The target is an ABM domain-containing protein from the FCB group.

Target sequence: MAYLRTTVARWDMDLFSPEAEEIFRRIGTEGVQVFRRQPGFVRYRLMRADASTTVAVAEWESEALGLAGAQNFRAWLGESGIMDHLTLETRAGDLVAAS

Starting nanobody, numbered sequentially along the chain: QVQLVESGGGLVQAGDSLRLSCAASGRTVNIYIAGWFRQALGKEREFVAVISWSDGSTYYTDSVKGRFTISRDNAKNTVYLQMNSLKPEDTAVYYCAREDVTPLPGGSTKITKTYWGQGTQVTVSS

Structure prediction before any mutation:
Amino acid sequence: MAYLRTTVARWDMDLFSPEAEEIFRRIGTEGVQVFRRQPGFVRYRLMRADASTTVAVAEWESEALGLAGAQNFRAWLGESGIMDHLTLETRAGDLVAAS
Amino acid sequence: QVQLVESGGGLVQAGDSLRLSCAASGRTVNIYIAGWFRQALGKEREFVAVISWSDGSTYYTDSVKGRFTISRDNAKNTVYLQMNSLKPEDTAVYYCAREDVTPLPGGSTKITKTYWGQGTQVTVSS
């Protein structure tokens, strides 16, 4: 059964700035490859919610595989320096409806 | 602040057993998801075993099923990996990771903190 992890990030920068645009390009290339290599990865969507907030949804085949994949992605965020610019709040639960 | 410290690694021969421990220090909670990961020289880190907080169910990567067992002792704030019938292919640095969580009404969870340990080396000679 599919499992979702939803993350709200608050950033220390203007998300419409050139610095943020570069970070989004890195997430969309390097970051996505980290997800694609993880067992159980289904889908990732990242949204700029306002000038300092993003919302992401990552879909996994199970809770356990979601833990494993999320930890590897957070390690990449740390190694890339991106983690220094944000704080995260994550909620997780079963996927109960989808189109 | 919580710190995770792995111990129990070492050099052993094929067929031997080891028990890894991951002790959490500092202020901790008893509701968490925990896992073991490993990284062999020149390879990407892979998950090994995970234990769910919700029902205690466990998941293992295929190469360790039937040989490795993850467990936890919440009174000691410690997660274990029992590794039996070790093979040279199990040689790696083993890391523990932990997500502290808060259950929410309706069955979802809020992840409040995540932590990694520093790693412990396991070397299995043939």

All structures and binding changes here are computed predictions, and none has been confirmed by measurement.

The first mutant carries T109S in the binder's CDR3, where T109 forms a backbone-to-backbone hydrogen bond with target A92. Given this swap, predicted binding stays level. S109 keeps the bond, which needs no particular side chain. The starting design remains the template, the best design so far, on which each mutant is built and against which it is judged.

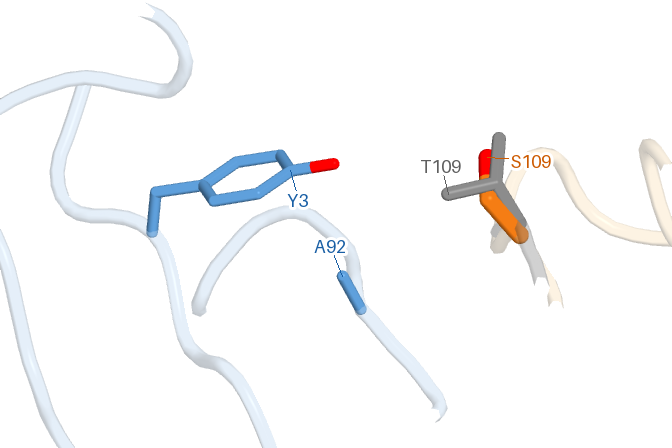
T109S beside target Y3 and A92, with the old side chain gray, the new one orange and target residues blue. In every panel, a dashed line is a polar contact in that particular model; the description keeps to bonds found in a majority of the models.

The next mutant pairs A97T and E99I in CDR3. A97 rests against target Q71, while E99 forms a salt bridge with target R5, touches L67 and hydrogen-bonds to Q71. The pair is predicted to impair binding. The mutant cannot be placed reliably on the target, so its contacts are unknown. Losing the charge at 99 may matter, but this mutant does not separate the two swaps.

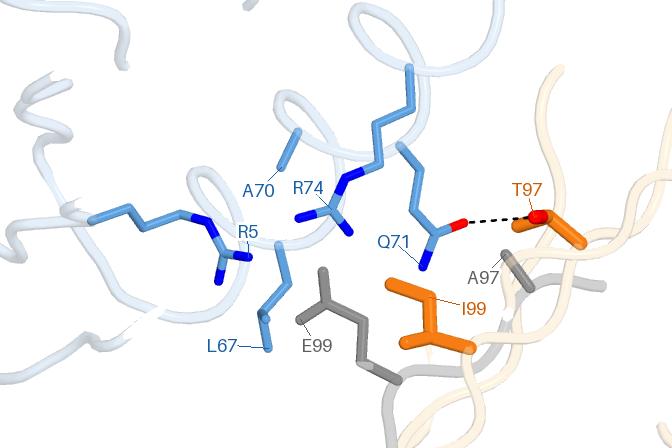
A97T and E99I near target R5, L67, Q71 and R74.

R98I and T114E also lie in CDR3. R98 has no steady contact with the target, and T114 hydrogen-bonds to target R74. With both installed, the nanobody is expected to be an inferior binder. No dependable binding geometry emerges. Glutamate could in principle pair with R74, but its length or the loss of R98 may offset that.

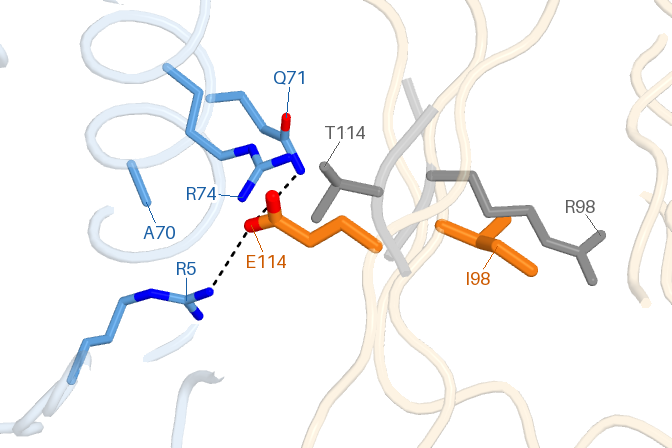
R98I and T114E near target R5, Q71 and R74.

I33L alters a CDR1 residue lying against target E63 and L67, and the accompanying S108R alters a CDR3 residue that only grazes target A92 and G93. Together they weaken predicted affinity. The docking becomes uncertain, leaving no contacts to show whether the altered branching or the new charge is responsible.

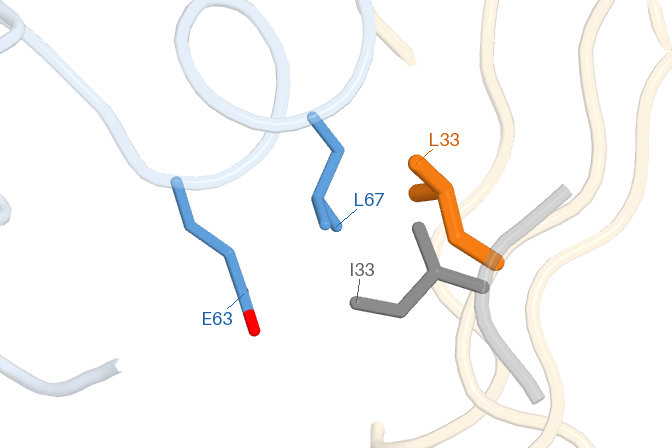
I33L beside target E63 and L67.

E99I is now tested alone, replacing the glutamate that meets target R5, L67 and Q71. For this swap, computed binding is lower, again without a trustworthy placement. Isoleucine can form neither a salt bridge nor a side-chain hydrogen bond, which suggests that this template depends on an acid facing the target's arginines.

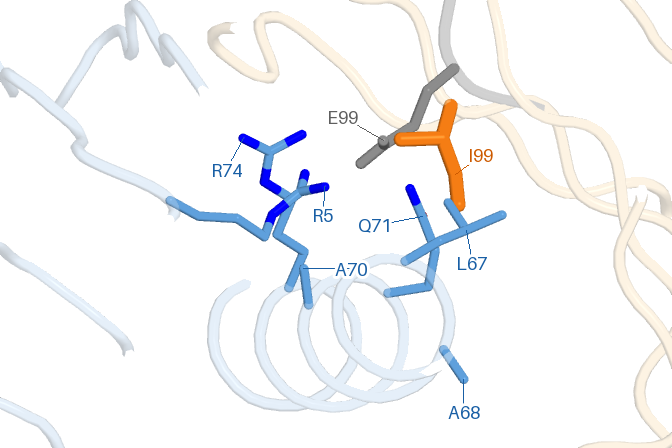
E99I, laid onto the template's pose, near target R5, L67, Q71 and R74.

E99D shortens that same acid, and is combined with Y59T in CDR2, where the tyrosine leans on target A64. Under these swaps, predicted binding is essentially unaffected. T59 still touches A64. D99 trades the glutamate's contacts for a salt bridge with target R74, and binder W116 loses its hydrogen bond to target Q71. Retaining a charge pair may be what preserves the complex. The template is unchanged.

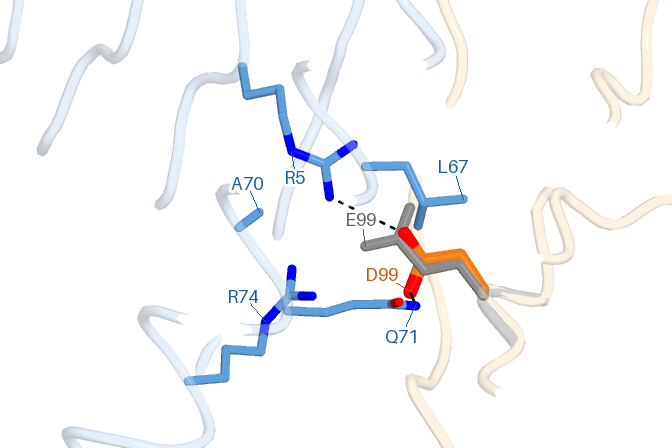
E99D near target R5, L67, Q71 and R74.

Y59N and A97Y replace the residues touching target A64 and Q71, respectively. Given both, modelled binding stays about level. The binder settles in a different orientation, with N59 hydrogen-bonding to the backbone of A64 and Y97 lying against target A75. The bulky ring at 97 may prompt the shift, but neither swap is kept.

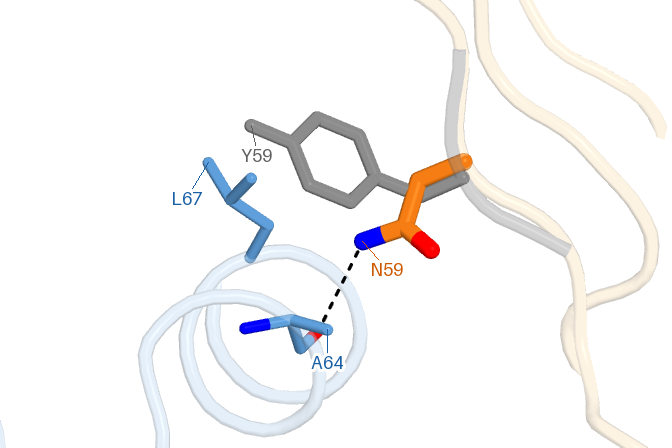
Y59N near target A64 and L67, with the old binder laid onto the new pose.

Y59F removes the hydroxyl from the ring beside target A64, while E99P replaces the acid paired with target R5. This combination is expected to impair binding. No reliable complex is found. Proline removes the charge and constrains the backbone, making it the likelier cause, although Y59F is not tested alone.

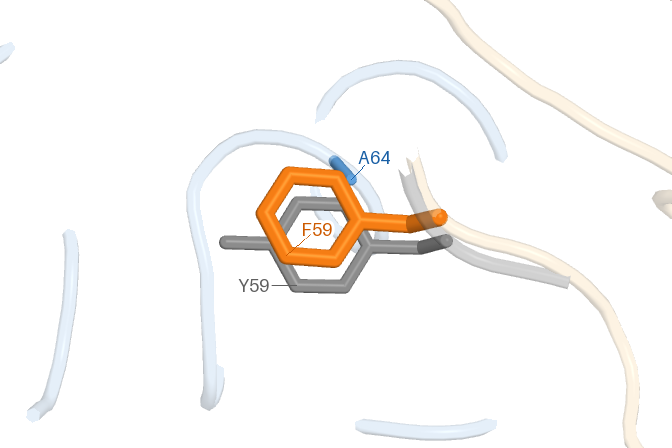
Y59F, laid onto the template's pose, beside target A64.

I33V trims the side chain touching target E63 and L67, and T109S returns at the backbone link to target A92. With these installed, the nanobody is predicted to be a roughly equivalent binder. V33 keeps only L67, and S109 keeps its bond. Binder F37 gains target N72 and binder T112 gains target E89, while binder F47 loses target P39. These small shifts appear to cancel, and the template stands.

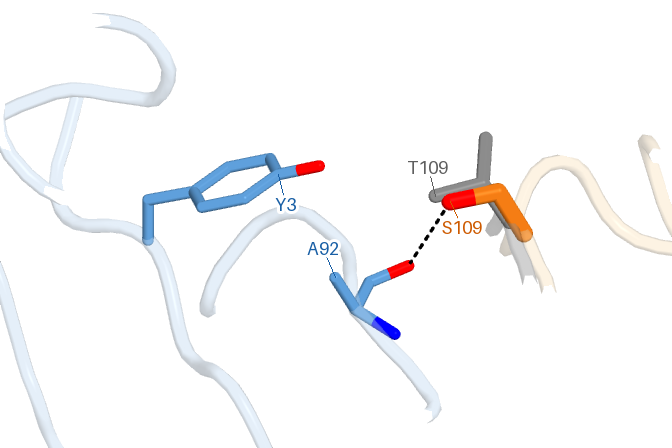
T109S beside target Y3 and A92.

I111V shortens a CDR3 residue that touches target T90 and shares a backbone hydrogen bond with it. The swap leaves predicted affinity much as it is. V111 preserves both interactions, and binder F37 picks up target N72. The extra methyl group seems dispensable, but removing it brings no advantage, so I111 stays.

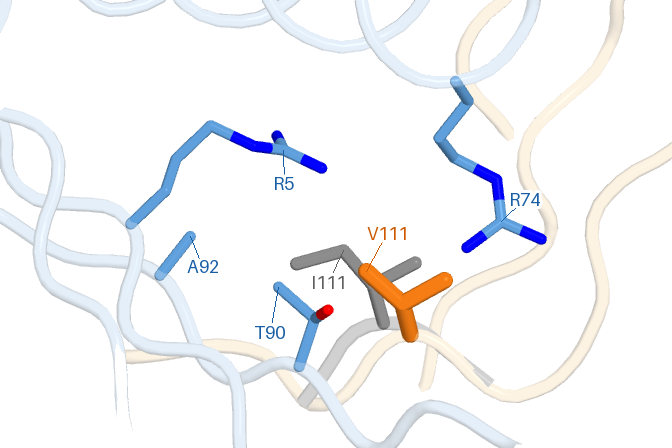
I111V near target R5, R74, T90 and A92.

L104F and S108E change the CDR3 residues that lie against target R91 and brush target A92 and G93, respectively. For this pair, computed binding is lower. The mutant has no well-defined position on the target, so contacts cannot explain the loss, and neither swap is carried forward.

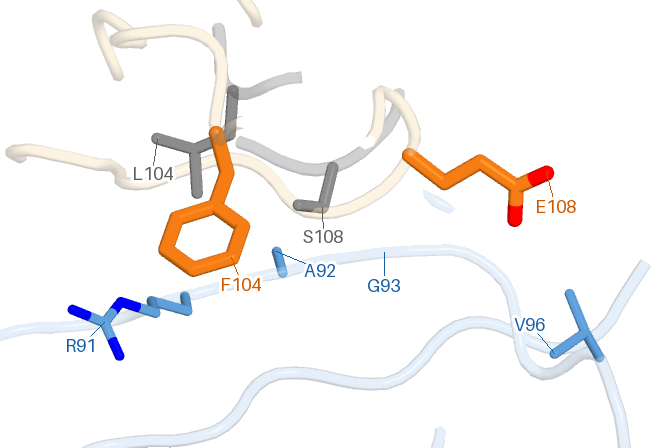
L104F and S108E near target R91, A92 and G93.

A97T returns, now with T114D. In the template, A97 touches target Q71 and T114 hydrogen-bonds to target R74. Under these swaps, predicted binding is far better. T97 adds a hydrogen bond to Q71, while D114 lies against Q71 and forms a salt bridge with R74. Binder Y32 and I33 gain target L67 and A68, respectively, binder F37 moves from target A68 and Q71 to N72, and binder S52 loses its bond to target E63. Short polar side chains appear to suit this polar stretch of helix, though the credit belongs to the pair. This mutant becomes the template.

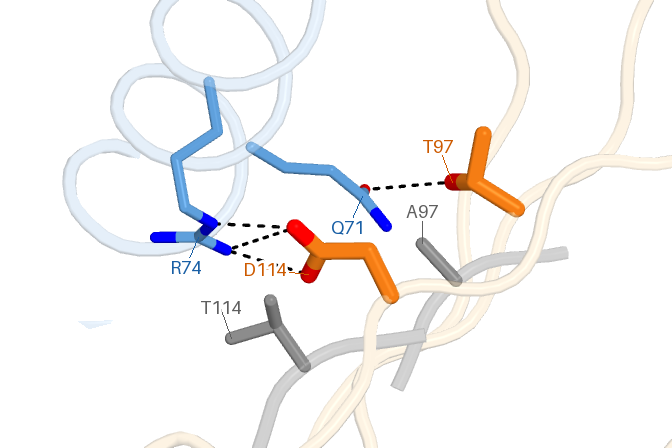
A97T and T114D beside target Q71 and R74.

D114Q replaces the aspartate that meets target Q71 and R74, and Y115F alters its neighbor, which only skims Q71. Given these swaps, predicted binding drops sharply. Q114 touches both target residues and hydrogen-bonds to R74, but cannot form a salt bridge, while F115 remains marginal. The new contacts of binder Y32 and I33 disappear, although binder S52 and W53 now bond to target E63. The lost charge is the likelier cause, and the template is retained.

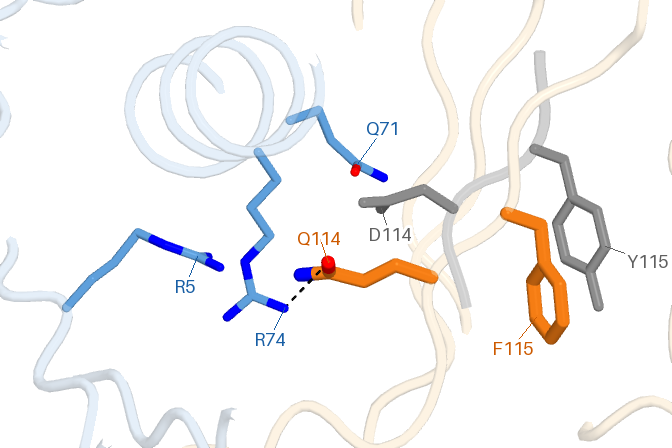
D114Q and Y115F near target R5, Q71 and R74.

E99I is tried again in the current template, where E99 forms a salt bridge with target R74. The swap is predicted to improve binding by a large margin. I99 nestles against target L67 and Q71, and binder F37 regains target A68, although binder S108 loses a hydrogen bond to target R91. This very swap was unfavorable in the starting design. A plausible explanation is that D114 now supplies the acid, freeing position 99 for hydrophobic contact. The mutant becomes the template.

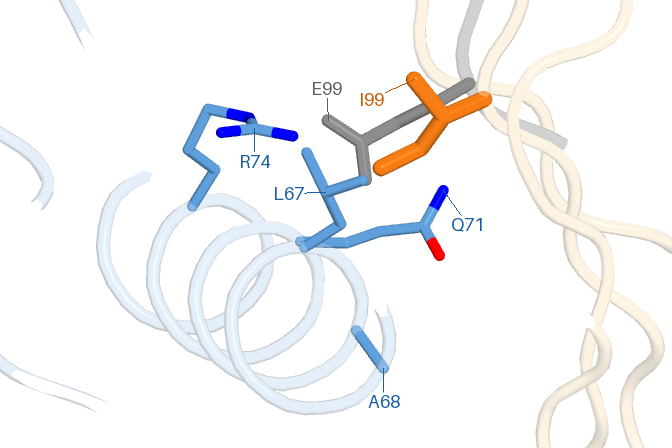
E99I near target L67, A68, Q71 and R74.

V50T changes a CDR2 residue lying on target A64 and A68. It comes with D114G, which removes the side chain that hydrogen-bonds to target Q71 and pairs with R74. With both installed, the nanobody is expected to be a far inferior binder. T50 keeps only A64, G114 scarcely reaches Q71, and binder Y32 and I33 lose contacts with the target helix. A new backbone bond from binder Y115 to Q71 does not compensate. Both the missing salt bridge and a hydroxyl on a nonpolar patch may contribute.

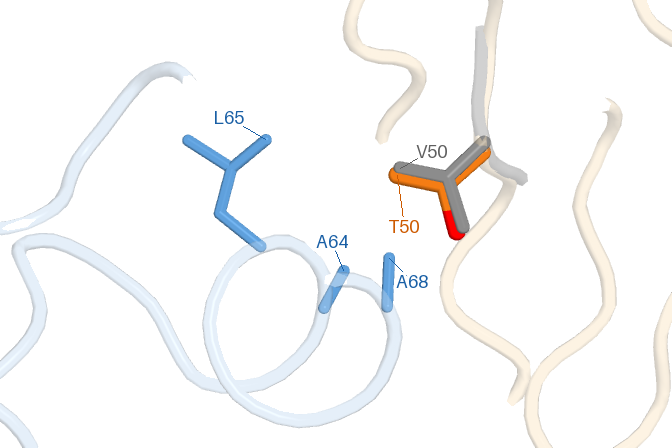
V50T near target A64, L65 and A68.

D114N alone replaces the acid at target Q71 and R74 with a neutral amide of nearly the same shape. It weakens predicted affinity. N114 still touches Q71 and hydrogen-bonds to R74, but the salt bridge and its hydrogen bond to Q71 are gone. Binder I33 and T97 also fit less closely against target A68 and Q71. This is the clearest evidence that the charge itself matters, and D114 stays.

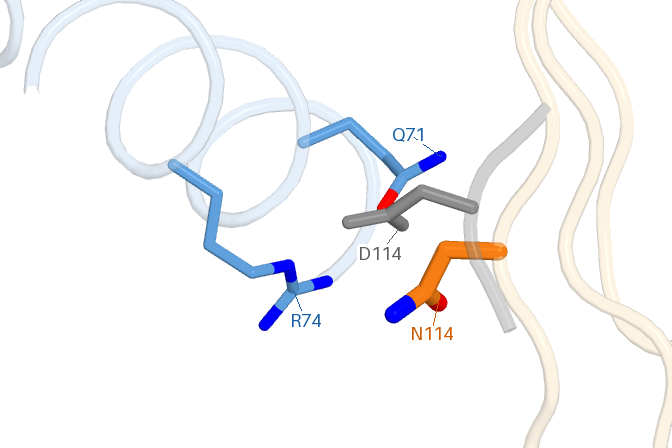
D114N beside target Q71 and R74.

V50I adds a methyl group to the valine resting on target A64 and A68. For this swap, modelled binding is lower. I50 touches only A68, while binder I33 loses A68 and binder F47 loses target Q38. The larger side chain probably disturbs a close fit against the two small alanines, so valine is retained.

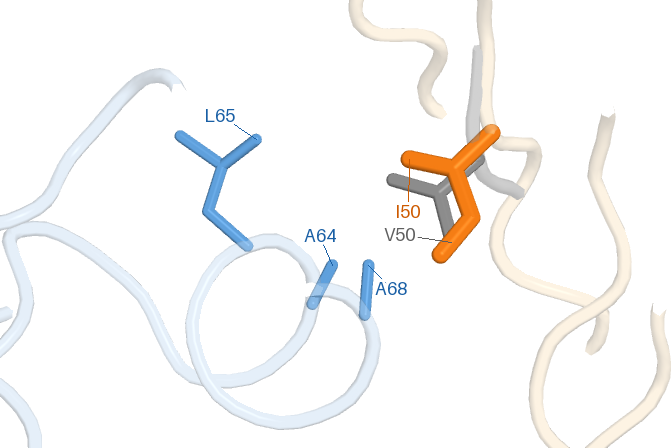
V50I near target A64, L65 and A68.

The best design overall carries A97T, E99I and T114D, and is predicted to bind far better than the starting nanobody, with a confidently modelled interface.

Final sequence: QVQLVESGGGLVQAGDSLRLSCAASGRTVNIYIAGWFRQALGKEREFVAVISWSDGSTYYTDSVKGRFTISRDNAKNTVYLQMNSLKPEDTAVYYCTRIDVTPLPGGSTKITKDYWGQGTQVTVSS

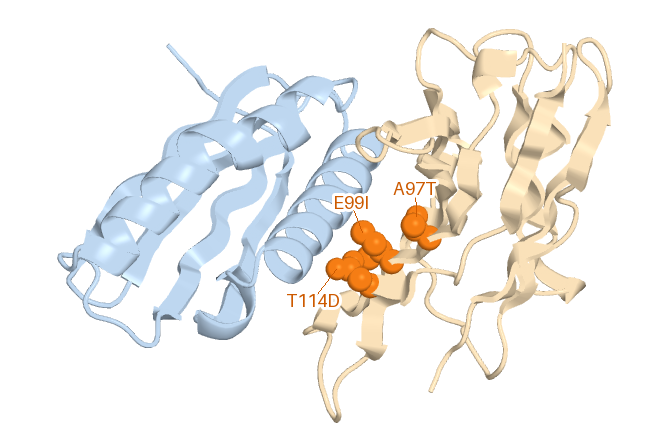
The final complex, with the target pale blue, the binder pale orange and the side chains that differ from the start shown as orange spheres.

The predictions favor a binder that covers the target helix from E63 to E79, with polar partners for Q71 and R74. They favor aspartate at binder position 114 to pair with R74, threonine at 97 to hydrogen-bond to Q71 and, once those are present, isoleucine at 99 against L67 and Q71. The target's nonpolar A64, L65, L67 and A68 are covered by binder Y32, I33, F37, F47, V50 and Y59, with valine the best fit tried at 50. Framework residues complete the modelled site: binder E44 and R45 pair with target R37 and E79, and binder W116 lies on target Q71 and A75.

Conservative swaps at 109 and 111 offer no predicted gain, and neither position features in the final interface. The predictions argue against neutralizing position 114, enlarging position 50, or removing the acid at 99 before another is in place to face the target's arginines.